Tuning a nanobody against a NifU family protein

The target is a NifU family protein from Erysipelotrichaceae, possibly a single domain of it: MNEKKVEKVLDKIRPYIQRDGGDVTLDHLQDDIAYVRFHGACVGCMSLDATFYGGIRDLLLEELPQLRDVRIISDNMY

The starting nanobody, numbered sequentially rather than by an antibody scheme, is: QVQLQESGGGLVQAGGSLRLSCAASGNIVKDNAVGWYRQAPGKEREFVASIFGFGGRNYADSVKGRFTISRDNAKNTVYLQMNSLKPEDTAVYYCAVALRILGFSAGSIDYWGQGTQVTVSS

A model of the two together, with the target as the first chain:
């Protein structure tokens, strides 16, 4: 699994997050686990909403079946 | 102004299936978070399933593997296929839309439908 493949899938998500003033990046890959970070004014809201996290995880695992898991790293502050 | 019209509810025996539909006014299903909540008598409204504009889906643990959310962007419609229904699935099912896609928690919902009754007999 390489980071470019993960970033390509994140590009499908990123416009929706950027519309609301945020951003999403791949922080790192470790042991086929993608650690995804959210940025911007509503980071705490995004990082705490299980339904949104579940949606992100669902897309990444569906598109990238080599991934074992997706984990959210949140900045609880701006 | 968004109007949501649910359909497909009814009475079904345990183990049966129903398909709920939610037709939205305005072209809003493609770009927003849309999904379903339900409320059983005497209980708080609870999350069932959501589909986000980017295509990701989420399900409550109690329905995973039995319910499938899907959408038809051309018809501006969201569906909930409910299989292997149980008496505890009995509730009014509400279609919901969050115009900001930062989440689908109840506090994030901008529009609610009127609800459609689903009754599962044992």
């Amino acid at each position: 699994m390489n980071e470019k493949k993960v970033e390509k899938v994140l590009d499908k998500i990123r416009p929706y997050i950027q519309r609301d003033g945020g951003d999403v990046t791949l922080d790192h890959l470790q042991d086929d686990i993608a650690y995804v970070r959210f940025h911007g004014a509503c980071v705490g809201c995004m990082s705490l909403d299980a339904t949104f996290y579940g949606g992100i995880r669902d897309l990444l695992l569906e598109e990238l079946p080599q991934l074992r898991d997706v984990r959210i790293i949140s900045d609880n502050m701006y | 102004q968004v109007q949501l019209q649910e359909s497909g509810g009814g009475l079904v025996q345990a183990g049966g299936s129903l398909r709920l539909s939610c037709a939205a006014s305005g072209n809003i299903v493609k770009d927003n978070a849309v999904g379903w909540y339900r409320q059983a008598p005497g209980k708080e409204r609870e999350f069932v399933a959501s589909i986000f504009g980017f295509g990701g889906r989420n399900y409550a643990d109690s329905v995973k593997g039995r319910f499938t959310i899907s959408r038809d962007n051309a018809k501006n419609t969201v569906y909930l296929q409910m299989n292997s229904l149980k008496p505890e699935d009995t509730a009014v099912y509400y279609c919901a839309v969050a115009l900001r896609i930062l989440g689908f928690s109840a506090g994030s919902i901008d529009y609610w439908g009127q609800g459609t009754q689903v009754t599962v007999s044992s």

All structures and binding effects here are computed rather than measured, and they may be mistaken.

What happens when the binder's CDR2 loop takes both Phe54→Lys and Gly55→Pro? Predicted affinity decreases sharply. In the starting design, binder Phe54 rests against target Ile13, Tyr16, Phe52, Gly55 and Ile56, a largely hydrophobic patch, while binder Gly55 makes no lasting contact. The variant cannot be placed reliably on the target. A charge in that patch or a proline restricting the loop could each be responsible. The starting design remains the parent, the best design so far and the base for the next trial.

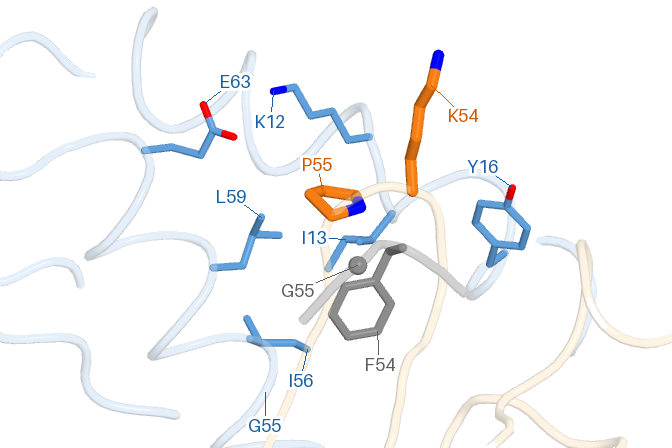
Phe54→Lys and Gly55→Pro, with old side chains in gray, new ones in orange and target residues, including Ile13, Tyr16 and Ile56, in blue. Here and below, any dashes link polar atoms that lie close in one sampled model; some don't hold up in repeat predictions, and the text doesn't count them.

How does Gly53→Gln, in the same loop, fare? It gives a poorer predicted binder. The parent's Gly53 forms a backbone hydrogen bond to target Tyr16, and with glutamine the binding arrangement becomes uncertain. Glycine may allow a close approach or a turn that a larger residue makes difficult.

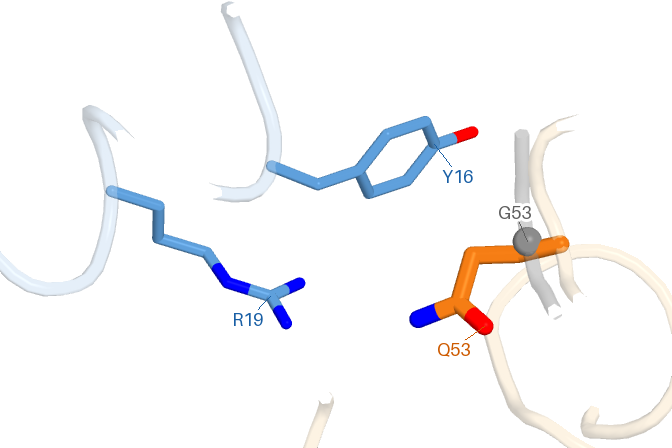
Gly53→Gln with target Tyr16 and Arg19.

What does Phe54→His do on its own? Computed binding goes down steeply, and no dependable model of the complex emerges. Histidine keeps a flat ring but is smaller and more polar than phenylalanine, which suggests that the patch around target Ile13 and Ile56 needs more than aromatic character.

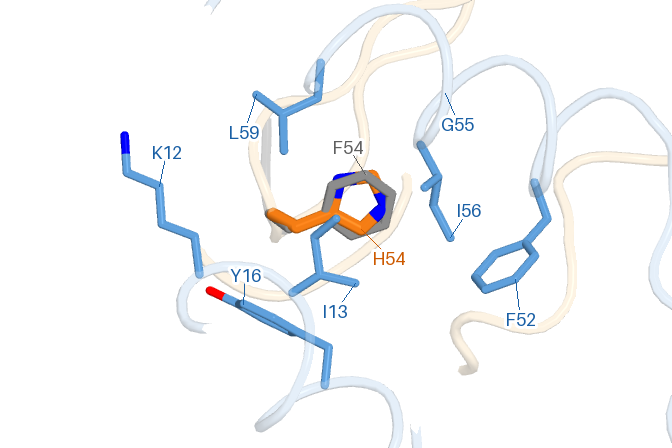
Phe54→His with target residues including Ile13, Tyr16, Phe52 and Ile56.

What about Gly56→Leu with Arg57→Lys, further along CDR2? The pair is predicted to be harmful. In the parent, Gly56 only grazes target Gly55, Asp58 and Leu59, while Arg57 makes a backbone hydrogen bond to target Asp58 and a salt bridge to target Glu62. The variant's position is too uncertain to read new contacts from, and this trial cannot separate the two changes.

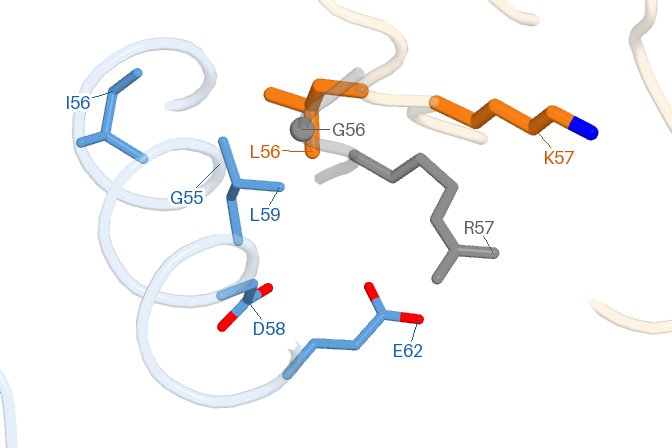
Gly56→Leu and Arg57→Lys with target residues including Asp58, Leu59 and Glu62.

Does Ile101→Phe in CDR3 make a difference? Predicted affinity is about the same, and the parent is kept. The isoleucine lies against target Tyr16, whereas the phenylalanine meets target Ile17, Asp20, Cys42 and Phe52. The larger ring seems to trade one set of contacts for another of similar value.

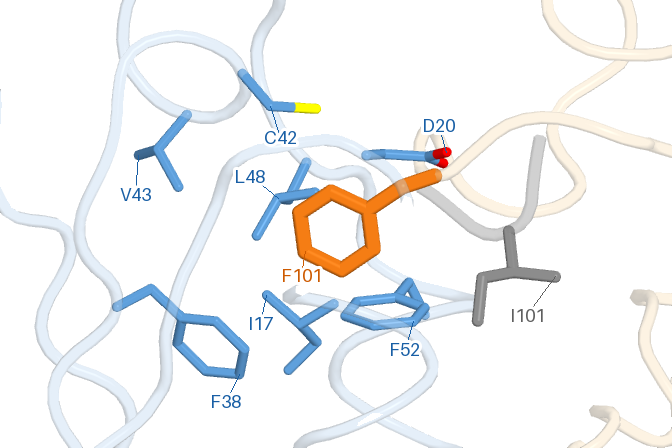
Ile101→Phe with target residues including Ile17, Asp20, Cys42 and Phe52.

What comes of Asn58→Tyr in CDR2? Predicted affinity increases. Asparagine sits against target Gly54, and tyrosine keeps that contact while also reaching target Thr51. A glycine leaves the surface of a helix open, and a broad ring plausibly covers it better than a short amide does. The Tyr58 design becomes the parent.

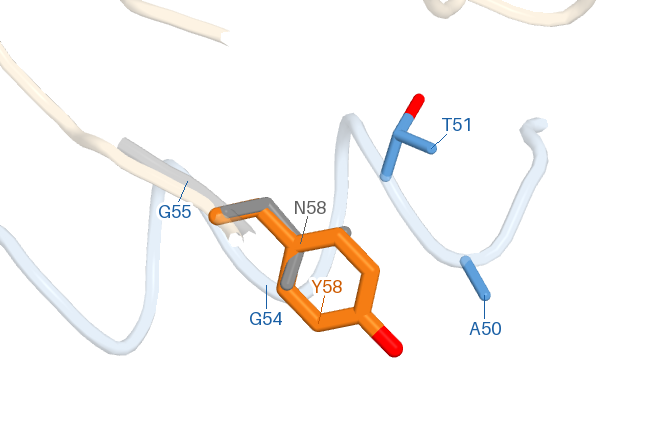
Asn58→Tyr with target Ala50, Thr51, Gly54 and Gly55.

How does this parent respond to Gly103→Leu in CDR3? Computed binding goes down. Binder Gly103 brushes target Asp49, Thr51 and Phe52, but leucine keeps only the faint contact with Asp49. Next door, binder Phe104 loses both its backbone hydrogen bond and its packing with target Thr51, so the added side chain may unsettle the loop.

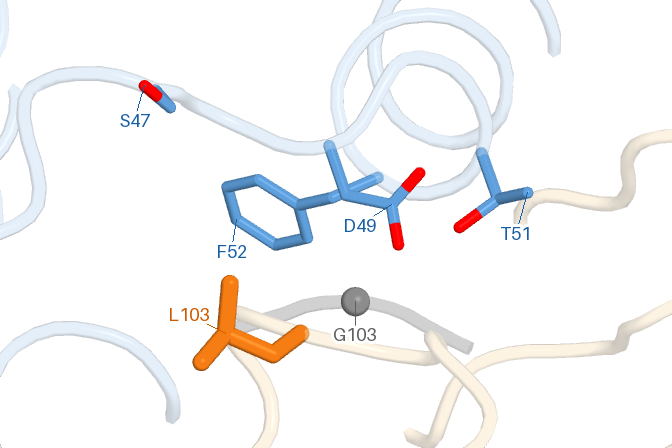
Gly103→Leu with target Ser47, Asp49, Thr51 and Phe52.

What is the effect of Lys30→Trp in CDR1? The variant is a poorer predicted binder. Lysine makes only glancing contact with target Tyr16, while the tryptophan residue forms a backbone hydrogen bond to it. That apparent gain does not explain the outcome.

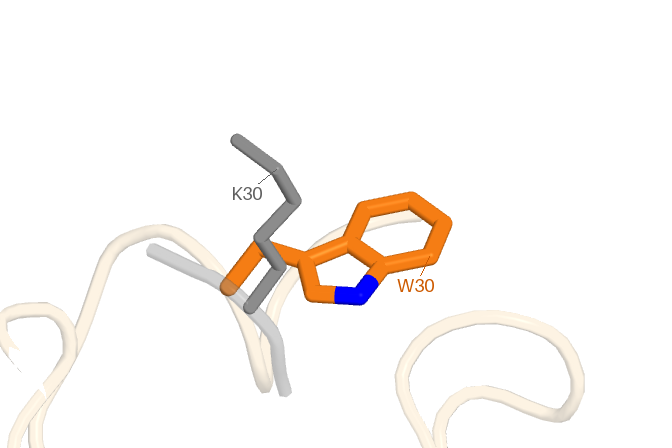
Lys30→Trp, with no target residue close enough to be drawn.

And Gly103→Ile, back in CDR3? Predicted affinity decreases greatly. Of glycine's light contacts, again only the one with target Asp49 survives. Binder Leu102 gains contact with target Asp20, but binder Ile101 loses its backbone hydrogen bond to that residue, and binder Phe104 no longer rests on target Thr51. Isoleucine branches close to the backbone, which may be especially awkward for this loop.

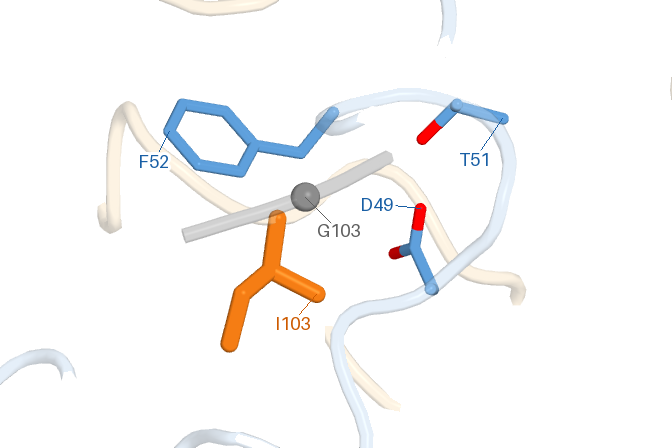
Gly103→Ile with target Asp49, Thr51 and Phe52.

What does Gly56→Ser do in CDR2? It is predicted to be very harmful. Where glycine skimmed the helix, serine presses against target Gly55 and hydrogen bonds to its backbone. Binder Asp31 and Leu102 also gain contacts, with target Tyr16 and Met46 respectively. However, binder Phe54 loses its packing with target Gly55, as does binder Phe104 with target Thr51. Even a small side chain here may shift how the whole nanobody sits.

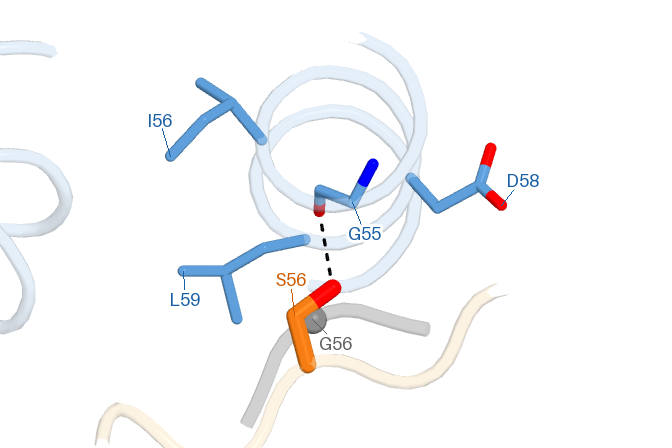
Gly56→Ser with target Gly55, Ile56, Asp58 and Leu59.

How do Gly56→Ala and Gly103→Asn behave together? They make a much poorer predicted binder. In place of the glycines' light contacts, Ala56 lies against target Gly55 and Leu59, and Asn103 hydrogen bonds to the backbone of target Ser47. Other contacts appear too, but binder Phe52 and Phe54 both come away from target Gly55, and binder Phe104 loses its backbone hydrogen bond to target Thr51. The new contacts seem to cost more useful ones, though neither change can be singled out.

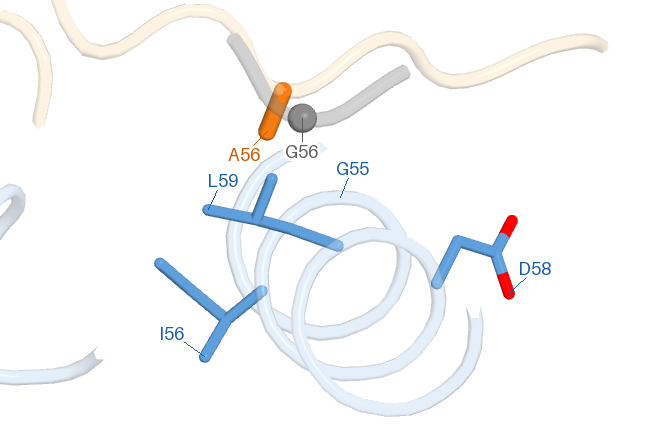
Gly56→Ala with target Gly55, Ile56, Asp58 and Leu59.

What if CDR2 takes a negative charge through Gly56→Asp? Computed binding falls a long way, and the nanobody has no trustworthy placement. The parent's glycine lies close to target Asp58 and Leu59, so crowding is a reasonable guess, perhaps compounded by repulsion between the two aspartates.

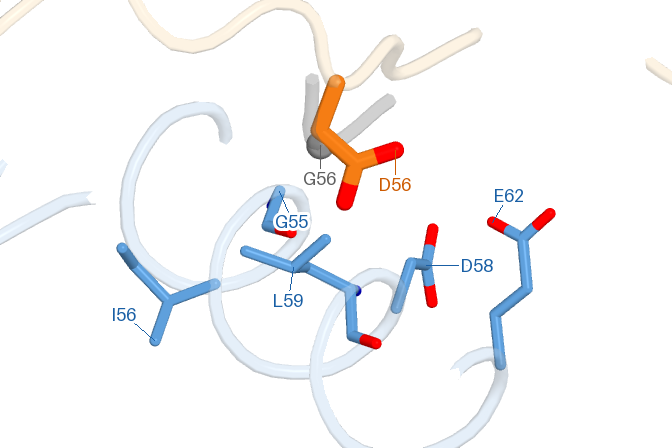
Gly56→Asp with target residues including Gly55, Asp58, Leu59 and Glu62.

What does a single methyl group, added by Gly103→Ala, do in CDR3? Predicted affinity decreases. Alanine makes firmer contact with target Asp49 than glycine did, and binder Leu102 picks up target Asp20, so the contacts do not account for the decline. Together with the leucine and isoleucine results, it suggests that the loop relies on glycine's small size or backbone freedom.

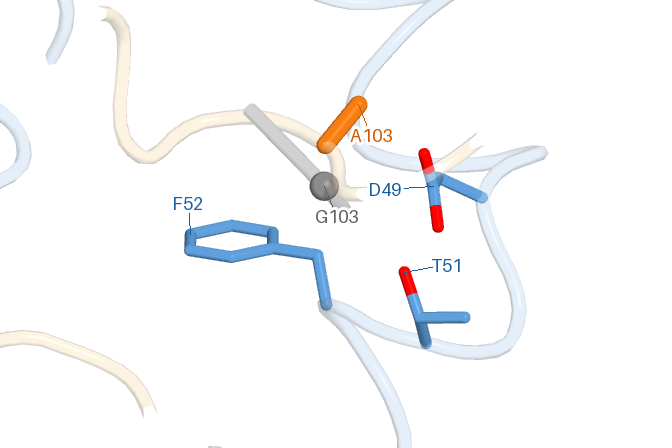
Gly103→Ala with target Asp49, Thr51 and Phe52.

Where do Phe54→Leu and Tyr58→Arg, both in CDR2, lead? The combination is predicted to be strongly harmful. The parent's Phe54 covers the hydrophobic patch, now including target Leu59, and its Tyr58 covers target Thr51 and Gly54. With both rings gone, no convincing complex is found. Lost packing is a likely cause, but the share due to each change is unknown.

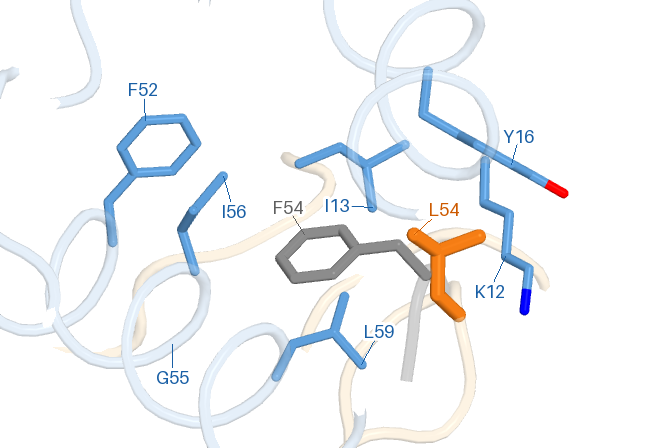
Phe54→Leu with target residues including Ile13, Tyr16, Ile56 and Leu59.

What follows from Phe52→Ala in the binder's CDR2? Computed binding goes down. The original ring touches target Thr51, Phe52 and Gly55, whereas alanine holds no consistent contact. Binder Asp31 gains contacts with target Tyr16, and binder Leu99 loses its backbone hydrogen bond to target Arg19. A methyl group is probably too small to fill the space the ring leaves.

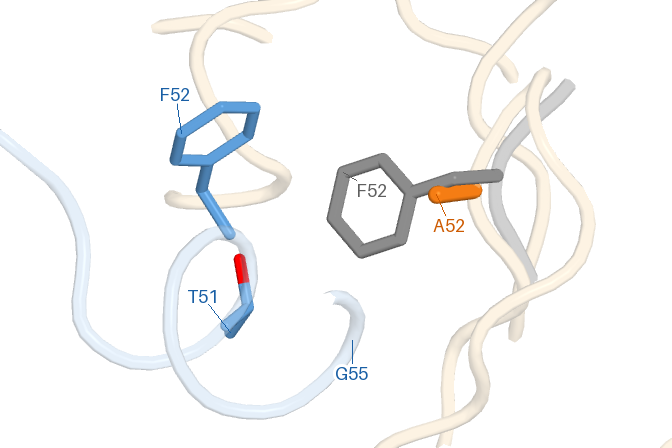
Binder Phe52→Ala with target Thr51, Phe52 and Gly55.

How does Arg57→Lys in CDR2 fare alone? It gives a better predicted binder. Lysine keeps the backbone hydrogen bond to target Asp58, but in this model it lacks the salt bridges that the parent's arginine makes with target Asp58 and Glu62. Binder Lys30, meanwhile, gains a backbone hydrogen bond to target Tyr16. These mixed contacts offer no clear reason for the improvement. Lys57 joins Tyr58 in the parent.

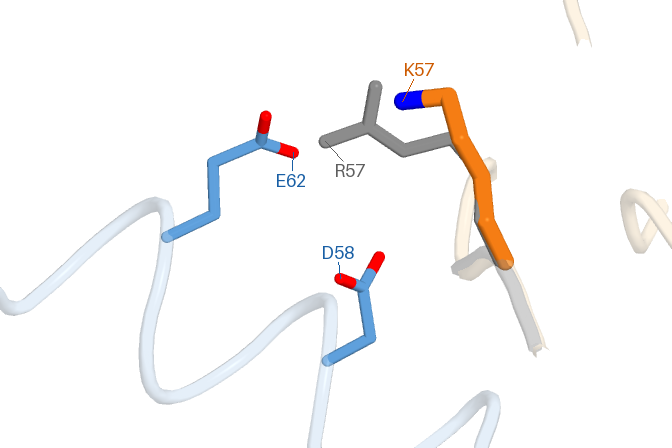
Arg57→Lys with target Asp58 and Glu62.

What does Gly56→Leu do with Lys57 already in place? Predicted affinity decreases sharply, and glycine's light contact with the target helix gives way to a complex that cannot be modelled with confidence. This points to leucine as the problem in the earlier pairing. Since serine and aspartate also fare badly, binder position 56 appears to have little room for any side chain.

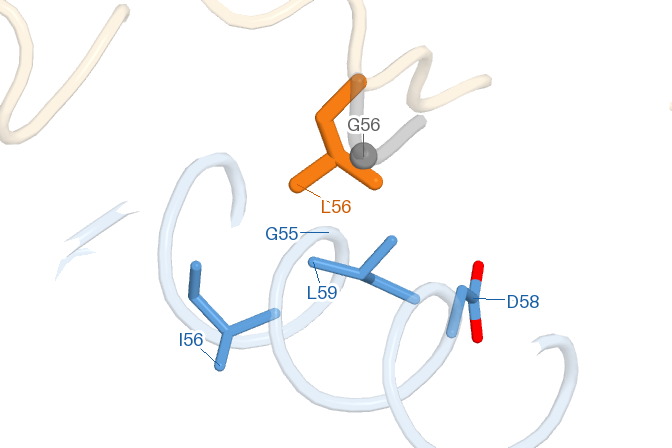
Gly56→Leu with target Gly55, Ile56, Asp58 and Leu59.

How about Asp31→Glu in CDR1? The change is predicted to be harmless but brings no clear gain, so the parent stays. Both residues make a backbone hydrogen bond to target Arg19, and both carry a negative charge, which may be why the extra length matters so little.

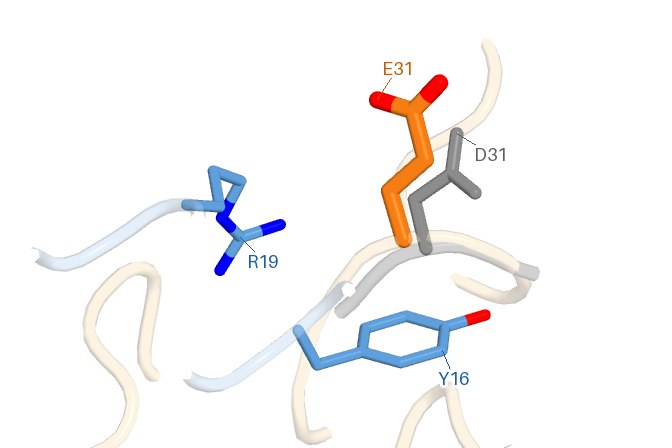
Asp31→Glu with target Tyr16 and Arg19.

What happens with Ser50→Thr in CDR2 and Phe104→Tyr in CDR3? Computed binding goes up, and both changes are kept. Binder Thr50, like the serine before it, only brushes target Thr51. Binder Tyr104 still rests on that residue but lacks the earlier backbone hydrogen bond. Elsewhere, binder Arg100 gains contact with target Asp20, and binder Leu102 gains packing with target Ile17 and a backbone hydrogen bond to Asp20. In exchange, binder Phe54 and Ile101 stop packing against target Phe52 and Asp20 respectively, and binder Ser105 loses a hydrogen bond to target Asp49. CDR3 may settle into a better fit, but neither change can take the credit alone.

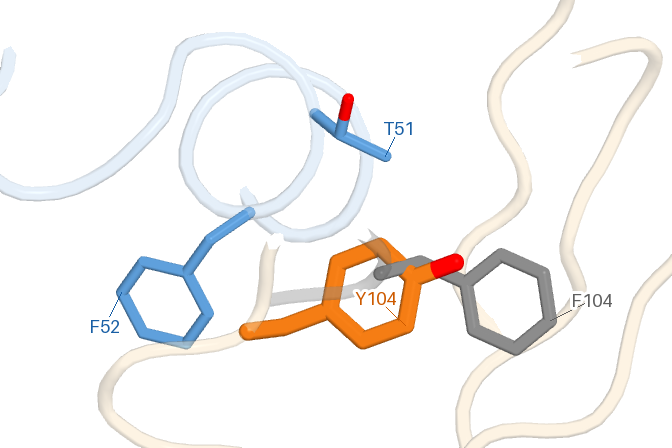
Phe104→Tyr with target Thr51 and Phe52, with the old binder laid onto the new pose.

The best design overall carries Ser50→Thr, Arg57→Lys, Asn58→Tyr and Phe104→Tyr. It is a far better predicted binder than the starting nanobody, and its interface is modelled with confidence.

Its sequence is: QVQLQESGGGLVQAGGSLRLSCAASGNIVKDNAVGWYRQAPGKEREFVATIFGFGGKYYADSVKGRFTISRDNAKNTVYLQMNSLKPEDTAVYYCAVALRILGYSAGSIDYWGQGTQVTVSS

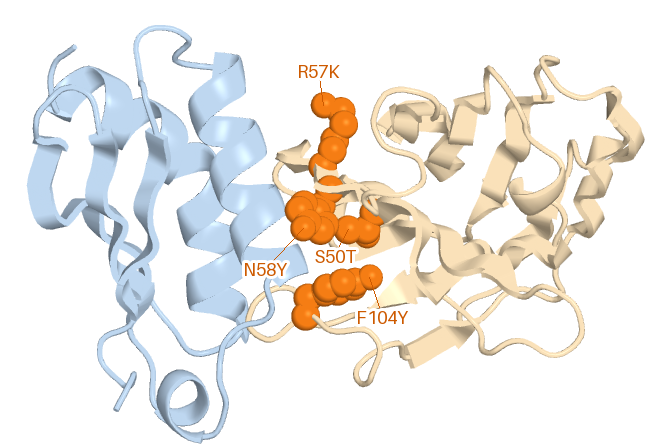
The whole final complex, with the target in pale blue, the binder in pale orange and side chains that differ from the start as orange spheres.

For this target, the predictions favor aromatic rings in CDR2 laid against the helices. Binder Phe54 covers the hydrophobic patch of target Ile13, Tyr16, Ile56 and Leu59, while binder Phe52 and Tyr58 cover the surface around target Thr51, Gly54 and Gly55. The binder's framework Phe47 and CDR3 Tyr104 also meet target Thr51, with Tyr104 supported only in combination with Thr50. In CDR3, hydrophobic residues at 101 and 102 pack near target Tyr16, Ile17 and Phe52, and backbone hydrogen bonds tie the loops to target Tyr16, Arg19, Asp20 and Asp58. Lysine is preferred to arginine at binder position 57, where it forms a salt bridge with target Glu62 in the final model.

The predictions also favor keeping glycine at binder positions 53, 56 and 103. They argue against a polar replacement for binder Phe54, trimming binder Phe52 to alanine, or putting tryptophan at binder position 30. At 56 and 103 in particular, a new side chain can make contacts of its own and still lower predicted affinity, so these apparent gaps are best left unfilled.